Target, a DUF433 domain-containing protein from Calidifontibacillus erzurumensis: MIGKQDLEFLGKQYLEILAKKSNGINVSSNILGGMPVVKGTRINVSLILACLRDEMTIEEICEDYSLEYEDVFNALNFVIKVLDYPYYEE
Starting binder, a nanobody: DVQLVESGGGVVQPGGSLRLSCVASGYTIGGDPAGWYRQAPGKEREKVAHINVFGRTTYADSAKGRFTISRDESKNTVYLQMNSLRPEDTAAYYCRARSMDSRDEYWGQGTLVTVSS

Co-folded model of the target and the binder:
Amino acid sequence: MIGKQDLEFLGKQYLEILAKKSNGINVSSNILGGMPVVKGTRINVSLILACLRDEMTIEEICEDYSLEYEDVFNALNFVIKVLDYPYYEE
Amino acid sequence: DVQLVESGGGVVQPGGSLRLSCVASGYTIGGDPAGWYRQAPGKEREKVAHINVFGRTTYADSAKGRFTISRDESKNTVYLQMNSLRPEDTAAYYCRARSMDSRDEYWGQGTLVTVSS
């Protein structure tokens, strides 16, 4: 039976592995408790998603948070990679 | 209710200086992104100055070297120092802020700046 700590450990490892396979994304226990961030910053990927959900333009996001256009795309690509995985057999 | 109120506009001769103030009420600017925009009659509104969450400032080419945006968190106020004013700077000036928490955008009502001899 998988306990809560085992699930959290596996989740952290999964995100770390995907970040290593992703351009411009960092996952580290020393930064925002391991939340995925744009490499070299403390700007989390989830903040970028919230900005887009709230209809900010990419230009506005980059200006407000000192990001490049590529950083926003890298954040989106990371989320796509996380979600693009078939966890069940067909 | 959130309000941004600009002040400091007026009539000034070319080469003069003005300092615009934008005081927030119902909303704490803190380190939120803020900016100054202007609109001359018959023209589109344009960004003049911006200060981001890290305090980094950017300026329109027409304002660079002459205008300075700043933020005073203790007074809940954003400033625009305008030096070496030109007739082309004549416009209504608007303050804008964006909440980091809600991403809501707030605008002031504007203050008129007229540069003429």

The binding effects described here are plausible, but they are predictions only, and the structures behind them were likewise computed, not measured. Residues were numbered sequentially along each chain as shown, so nanobody positions do not follow a standard antibody scheme.

In the modelled starting complex, the nanobody sat on a helical, largely acidic face of the target. E60, E63 and D64 lay at one side, D54 at another, and A50, C51 and M56 gave a less polar patch between them; R53 was the basic exception. From CDR1, the binder's P33 rested against D64. From CDR2, N52 hydrogen-bonded to S66 and to the backbone of E63, V53 paired backbone to backbone with D64, F54 lay against Y65 and S66, and the neighbouring framework residue K47 formed a salt bridge with E63. H50 also bonded to D64. CDR3 supplied three arginines, R96, R98 and R103. Each mutant below was built on the current lead, which at the outset was this starting nanobody.

## Mutant 1: R98Y, S102P, R103D

All three edits fell in CDR3. In the lead, R98 lay against M56 and formed a salt bridge with E60, while S102 made only slight contact with D54. R103 reached across A50, C51, D54 and M56 and formed a salt bridge with D54, although it also lay near the like-charged R53. It was the R98Y/S102P/R103D variant whose binding was assessed here, and that binding was predicted to be weaker than that of the current lead, which was retained. The modelled complex did not settle well enough for new contacts to be read. R103D would have set a negative charge near D54, a likely source of repulsion, but the three effects could not be separated.

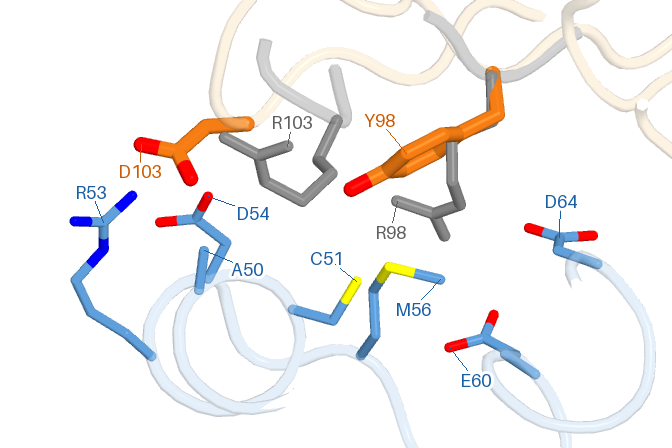
Close-up of R98Y and R103D laid onto the earlier design's pose, with the old side chains gray, the new ones orange and target residues including D54, M56 and E60 blue. Each close-up shows one of several predicted models, with close polar atoms joined by dashes; the description keeps to bonds found in a majority of the models.

## Mutant 2: R103L

This single edit replaced the same CDR3 arginine, with its salt bridge to D54 and its packing across A50, C51 and M56, by leucine. R103L was flagged as probably looser than the current lead, and the arginine stayed. No reliable placement emerged for L103. Leucine can fill space beside A50 and M56 but carries no charge to pair with D54, which probably contributed to the loss.

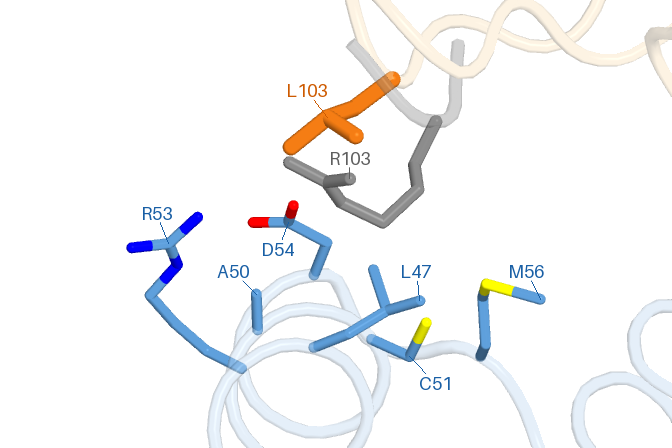
Close-up of R103L laid onto the earlier design's pose, with target residues A50, C51, D54 and M56 among those drawn.

## Mutant 3: N52M, M100V

In CDR2, N52 packed on D64 and hydrogen-bonded to S66 and to the backbone of E63. M100, in CDR3, only grazed Y65. There was reason to expect that N52M with M100V made binding to the target weaker, and neither edit was kept. The new contacts could not be assigned with confidence. Methionine cannot replace the hydrogen bonds of the asparagine side chain, a plausible cause, though M100V was changed at the same time.

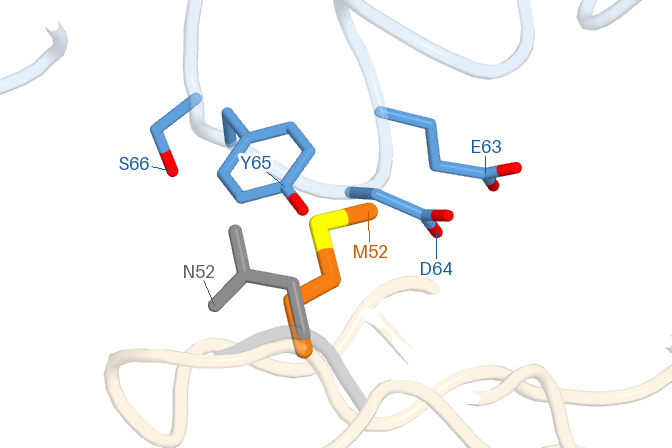
Close-up of N52M laid onto the earlier design's pose, with target residues E63, D64, Y65 and S66 drawn.

## Mutant 4: D104R, E105T

These neighbouring CDR3 residues were both acidic. D104 had no steady contact with the target, and E105 lay near the like-charged E60. In comparison to the current lead, the binder carrying D104R and E105T showed a predicted gain in affinity for the target, and both edits were carried forward. R104 touched D54 only lightly, and T105 had no lasting contact of its own. Elsewhere, R96 gained a salt bridge with D64 and R98 a hydrogen bond to the backbone of A50. R103 now hydrogen-bonded to S46 and packed on L47 and A50. Removing two negative charges from a loop facing an acidic surface probably eased repulsion, though the share of each edit was unknown.

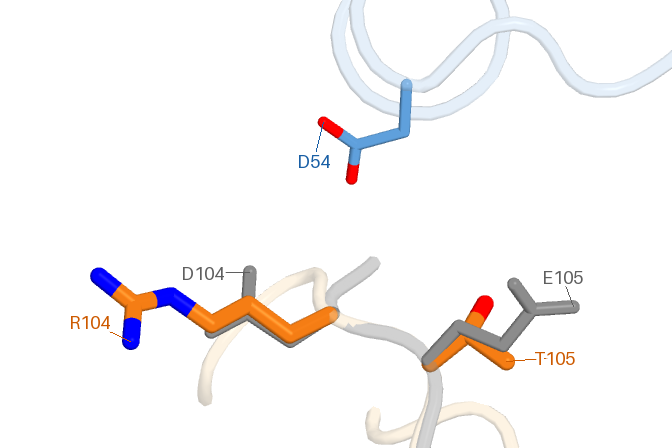
Close-up of D104R and E105T with the old binder laid onto the new pose, with target residue D54 drawn.

## Mutant 5: R56H, R103L

R56, in CDR2, had no steady target contact. R103 hydrogen-bonded to both the side chain and the backbone of S46, packed on L47 and A50, and made a backbone hydrogen bond to R53. The R56H/R103L pair probably impaired binding severely, and the lead was unchanged. Neither new residue could be placed dependably. Leucine could not have kept the polar contacts with S46, which may explain part of the loss; the contribution of R56H remained open.

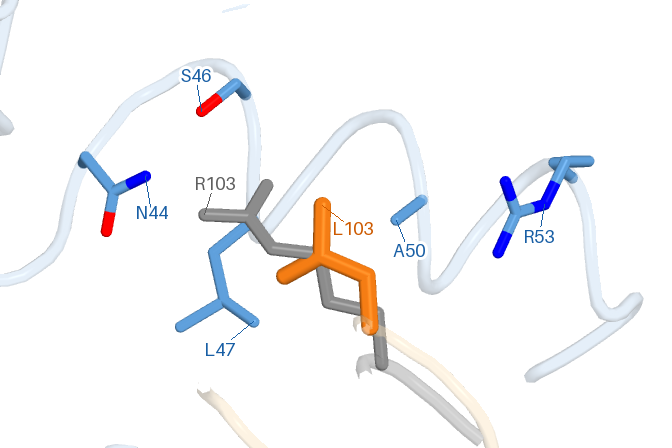
Close-up of R103L, with target residues S46, L47, A50 and R53 among those drawn.

## Mutant 6: N52P, V53K, R103G

Two CDR2 residues and one in CDR3 were replaced. N52 held S66 and the backbone of E63, V53 paired with the backbone of D64 and packed on Y65, and R103 spanned S46, L47 and A50. It was the N52P/V53K/R103G variant whose binding was assessed next, and that binding was predicted to be far weaker than that of the current lead, which stood. The model offered no trustworthy replacement contacts. Proline and glycine both lack the polar side chains they replaced, a likely handicap, but the triple edit hid which change cost most.

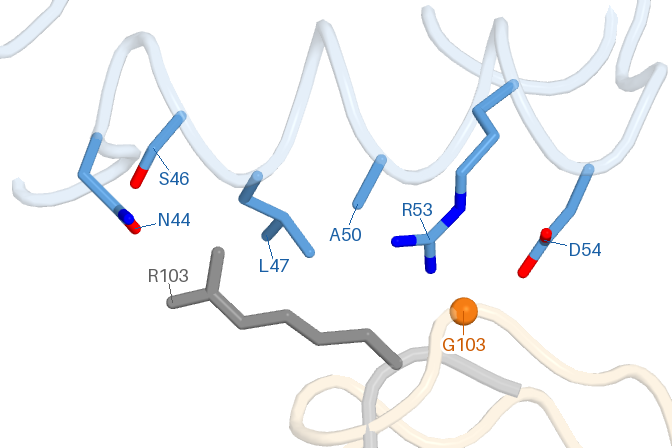
Close-up of R103G, with target residues S46, L47, A50 and R53 among those drawn.

## Mutant 7: R56M, R103L

R56 again began without a steady contact, and R103 again bridged S46, L47, A50 and R53. The R56M/R103L variant was flagged as probably far looser than the current lead, and it was set aside. The interface was not resolved with any certainty. As before, leucine's lack of polar groups beside S46 was a reasonable suspect, with the effect of R56M unknown.

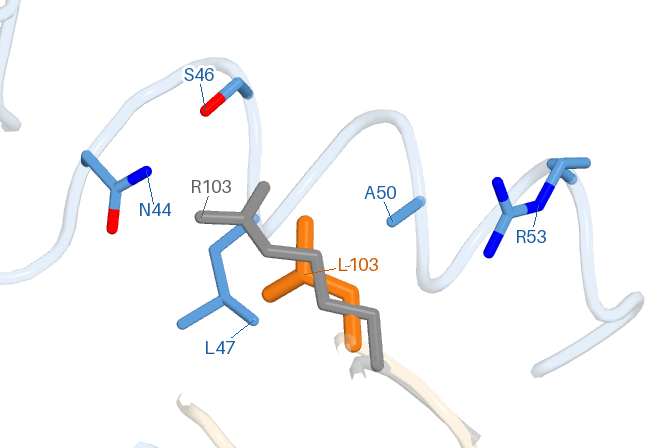
Close-up of R103L, with target residues N44, S46, L47, A50 and R53 drawn.

## Mutant 8: N52G, V53P, R98Q

N52 and V53 made their usual CDR2 contacts with E63, D64, Y65 and S66. R98 formed a salt bridge with D54, hydrogen-bonded to the backbone of A50 and packed on C51 and M56, close to R53. There was reason to expect that N52G, V53P and R98Q together made binding much weaker, so none was adopted. The computed pose was too uncertain to show what the new residues touched. Glycine has no side chain with which to replace the hydrogen bonds of N52, but the other two edits may have mattered as well.

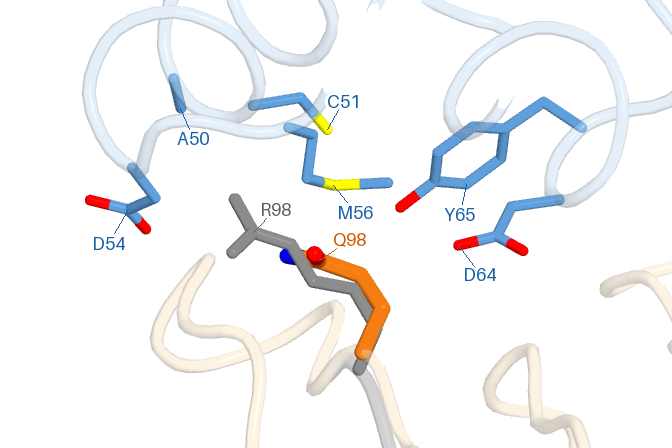
Close-up of R98Q, with target residues A50, C51, D54 and M56 among those drawn.

## Mutant 9: N52A, R96D, R98K

N52 kept its bonds to S66 and the backbone of E63, R96 formed a salt bridge with D64, and R98 held D54 and the backbone of A50. In comparison to the current lead, the binder carrying N52A, R96D and R98K showed a large predicted loss of affinity for the target, and the lead remained in place. No contact could be trusted in the new model. R96D reversed a charge facing D64, so repulsion was a likely factor, although N52A also removed a hydrogen-bonding side chain.

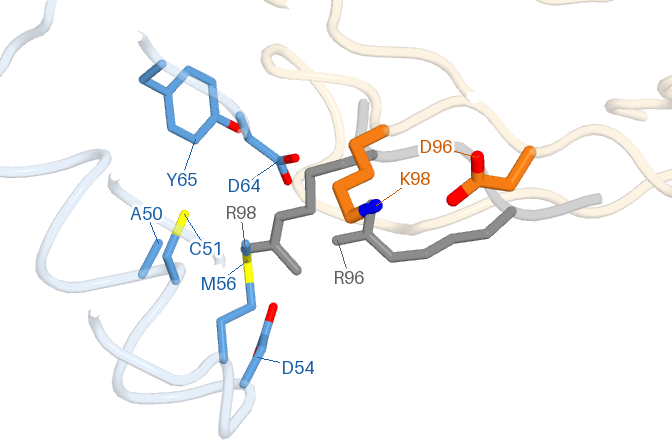
Close-up of R96D and R98K, with target residues D54, M56, D64 and Y65 among those drawn.

## Mutant 10: R98W, R103Y, R104H

Three CDR3 arginines changed together. R98 paired with D54, R103 bonded to S46 and packed on L47 and A50, and R104 brushed D54. The R98W/R103Y/R104H combination probably impaired binding badly, and all three arginines were retained. The new side chains had no dependable position. Bulky, rigid aromatic rings may have fitted poorly where long, flexible chains had lain, but the edits could not be told apart.

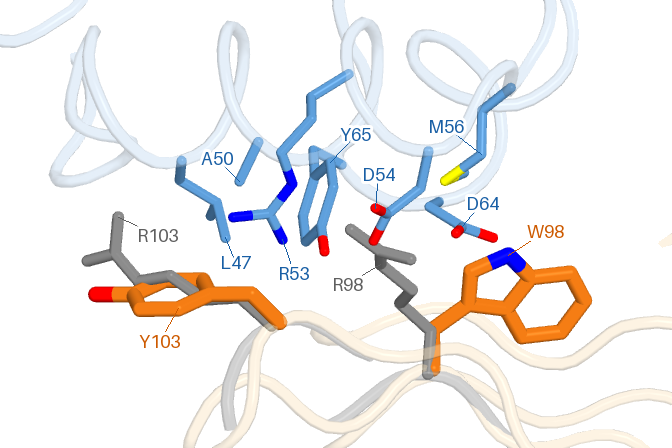
Close-up of R98W and R103Y laid onto the earlier design's pose, with target residues L47, A50, D54 and M56 among those drawn.

## Mutant 11: N52Y

Here N52 was changed alone, putting at stake its packing on D64 and its hydrogen bonds to S66 and the backbone of E63. It was the N52Y variant whose binding was assessed, and that binding was predicted to be far weaker than that of the current lead, which kept its asparagine. The modelled tyrosine found no convincing place. Its much larger side chain probably could not fit where the compact asparagine had.

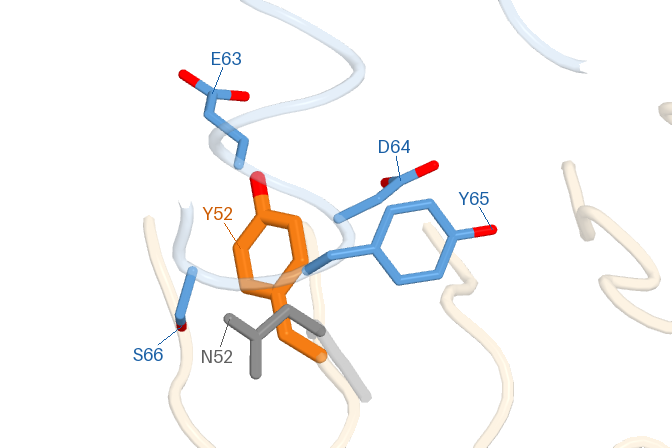
Close-up of N52Y laid onto the earlier design's pose, with target residues E63, D64, Y65 and S66 drawn.

## Mutant 12: V53F, M100R, R103L

V53 paired with the backbone of D64 and packed on Y65. M100 now packed on L47 and Y65, and R103 made its contacts with S46, L47, A50 and R53. The V53F/M100R/R103L variant was flagged as probably looser than the current lead, and no edit was carried forward. The new contacts stayed unclear. M100R placed a charge where a nonpolar chain had met L47 and Y65, a possible penalty, but R103L was again present.

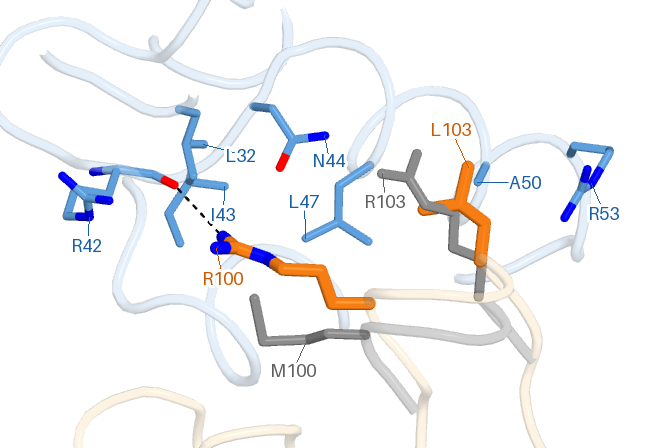
Close-up of M100R and R103L, with target residues N44, L47, A50 and R53 among those drawn.

## Mutant 13: R103K

The edit exchanged one long, positively charged side chain for another at the position that bonded to S46, packed on L47 and A50, and met R53 through its backbone. There was reason to expect that R103K made binding to the target stronger, and K103 entered the lead. It still packed on S46, L47 and A50 and kept the backbone hydrogen bond to R53, but the side-chain hydrogen bonds to S46 were gone, as was the salt bridge between the binder's R96 and D64. The listed contacts therefore did not explain the gain.

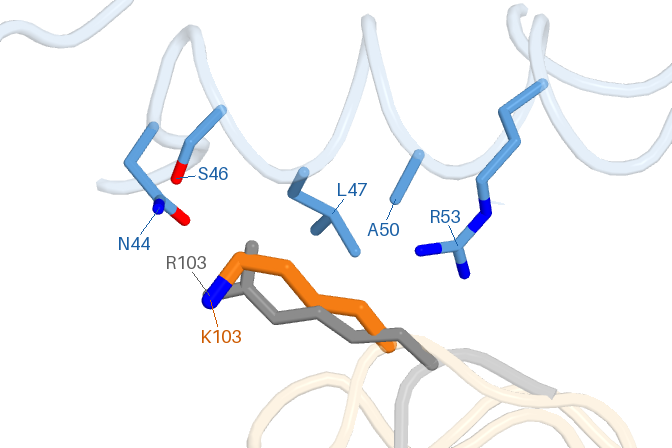
Close-up of R103K, with target residues S46, L47, A50 and R53 among those drawn.

## Mutant 14: N52Q

Glutamine carries the same amide group as asparagine on a chain one carbon longer. The edit tested N52's bonds to S66 and the backbone of E63, and its packing on D64. In comparison to the current lead, the binder carrying N52Q showed a large predicted loss of affinity for the target, and N52 stayed. The glutamine could not be positioned reliably. Since the chemical group was conserved, the added length was the likely problem.

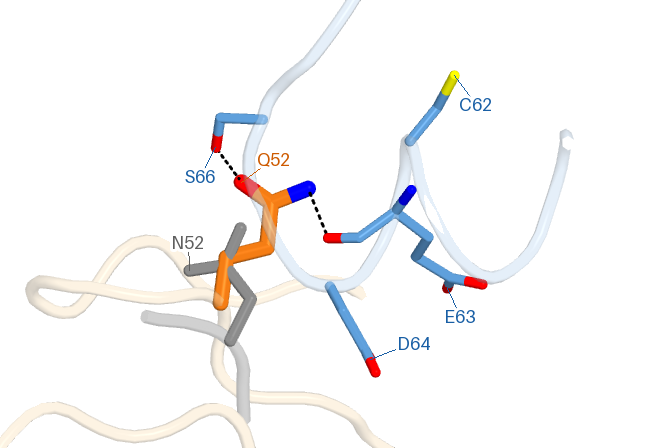
Close-up of N52Q, with target residues C62, E63, D64 and S66 drawn.

## Mutant 15: P33G

In CDR1, P33 packed on D64 and Y65. P33G probably impaired binding severely, and the proline was kept. No firm contacts were recovered for the glycine. It removed the side chain that had covered D64 and Y65 and probably made the loop more flexible.

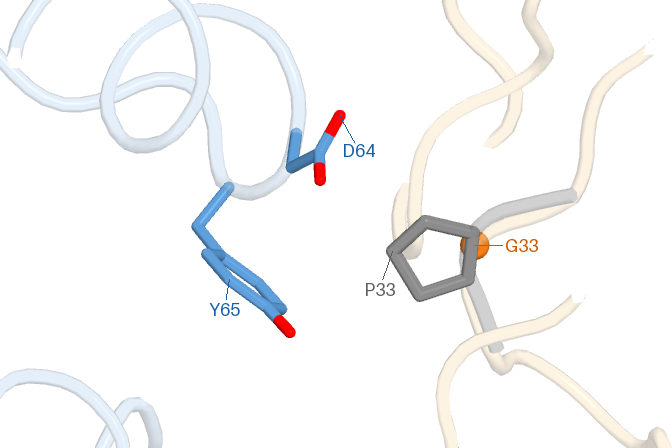
Close-up of P33G, with target residues D64 and Y65 drawn.

## Mutant 16: H50R, V53I, R98T

H50 packed on E63 and D64 and hydrogen-bonded to D64, V53 paired with the backbone of D64 and packed on Y65, and R98 held a salt bridge with D54. It was the H50R/V53I/R98T variant whose binding was assessed, and that binding was predicted to be stronger than that of the current lead; all three edits were adopted. R50 formed salt bridges with E60, E63 and D64, and I53 kept both contacts of V53. T98 only skimmed C51, M56 and Y65. Y37 gained a hydrogen bond to E60 and R96 a salt bridge with it, while R104 came near the like-charged R53. The long, positive R50 among three acids was the likeliest source of the gain, though the edits were not separated.

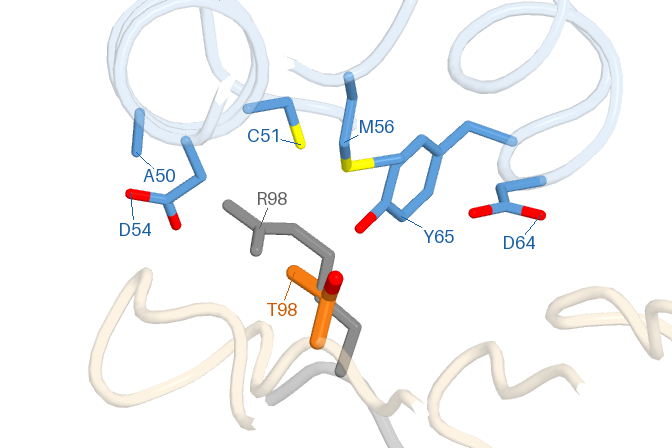
Close-up of R98T, with target residues C51, D54, M56 and Y65 among those drawn.

## Final design

The last lead was the best design overall, predicted to bind far more strongly than the starting nanobody, with a modelled interface of moderate confidence. It carried H50R, V53I, R98T, R103K, D104R and E105T: DVQLVESGGGVVQPGGSLRLSCVASGYTIGGDPAGWYRQAPGKEREKVARINIFGRTTYADSAKGRFTISRDESKNTVYLQMNSLRPEDTAAYYCRATSMDSKRTYWGQGTLVTVSS

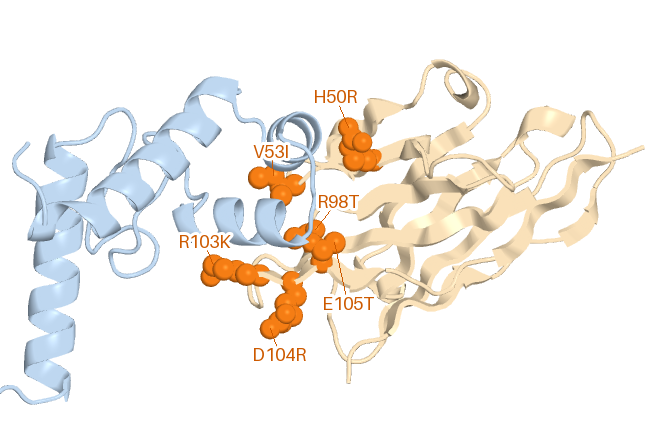
The whole final complex, with the target pale blue, the binder pale orange and the side chains that differ from the start shown as orange spheres.

## What this target favours in a binder

The predictions favoured positive charge facing E60, E63 and D64. R50 and R96 filled that role in the final model, and acidic residues in the facing CDR3 loop are best avoided: removing D104 and E105 together accompanied a gain, while R103D and R96D appeared only in weaker combinations.

Position 52 called for asparagine. Every replacement tried was predicted to be worse, and tyrosine and glutamine failed on their own, which points to a need for both the hydrogen bonds and the compact size. Position 33 favoured proline against D64 and Y65. At position 53, a small branched nonpolar residue, valine or isoleucine, suited the contact with Y65; lysine, proline and phenylalanine appeared only in losing combinations.

Position 103 favoured a long, positively charged chain lying over S46, L47 and A50, with lysine ahead of arginine. Leucine was weaker alone in the starting design, and aspartate, glycine and tyrosine fared poorly in company. A nonpolar residue at position 100 matched L47 and Y65, though this was never tested alone. Position 98 was less settled: threonine belonged to a winning set despite losing the salt bridge with D54, so an arginine there did not seem essential. In the final model, T105 hydrogen-bonded to D54 instead.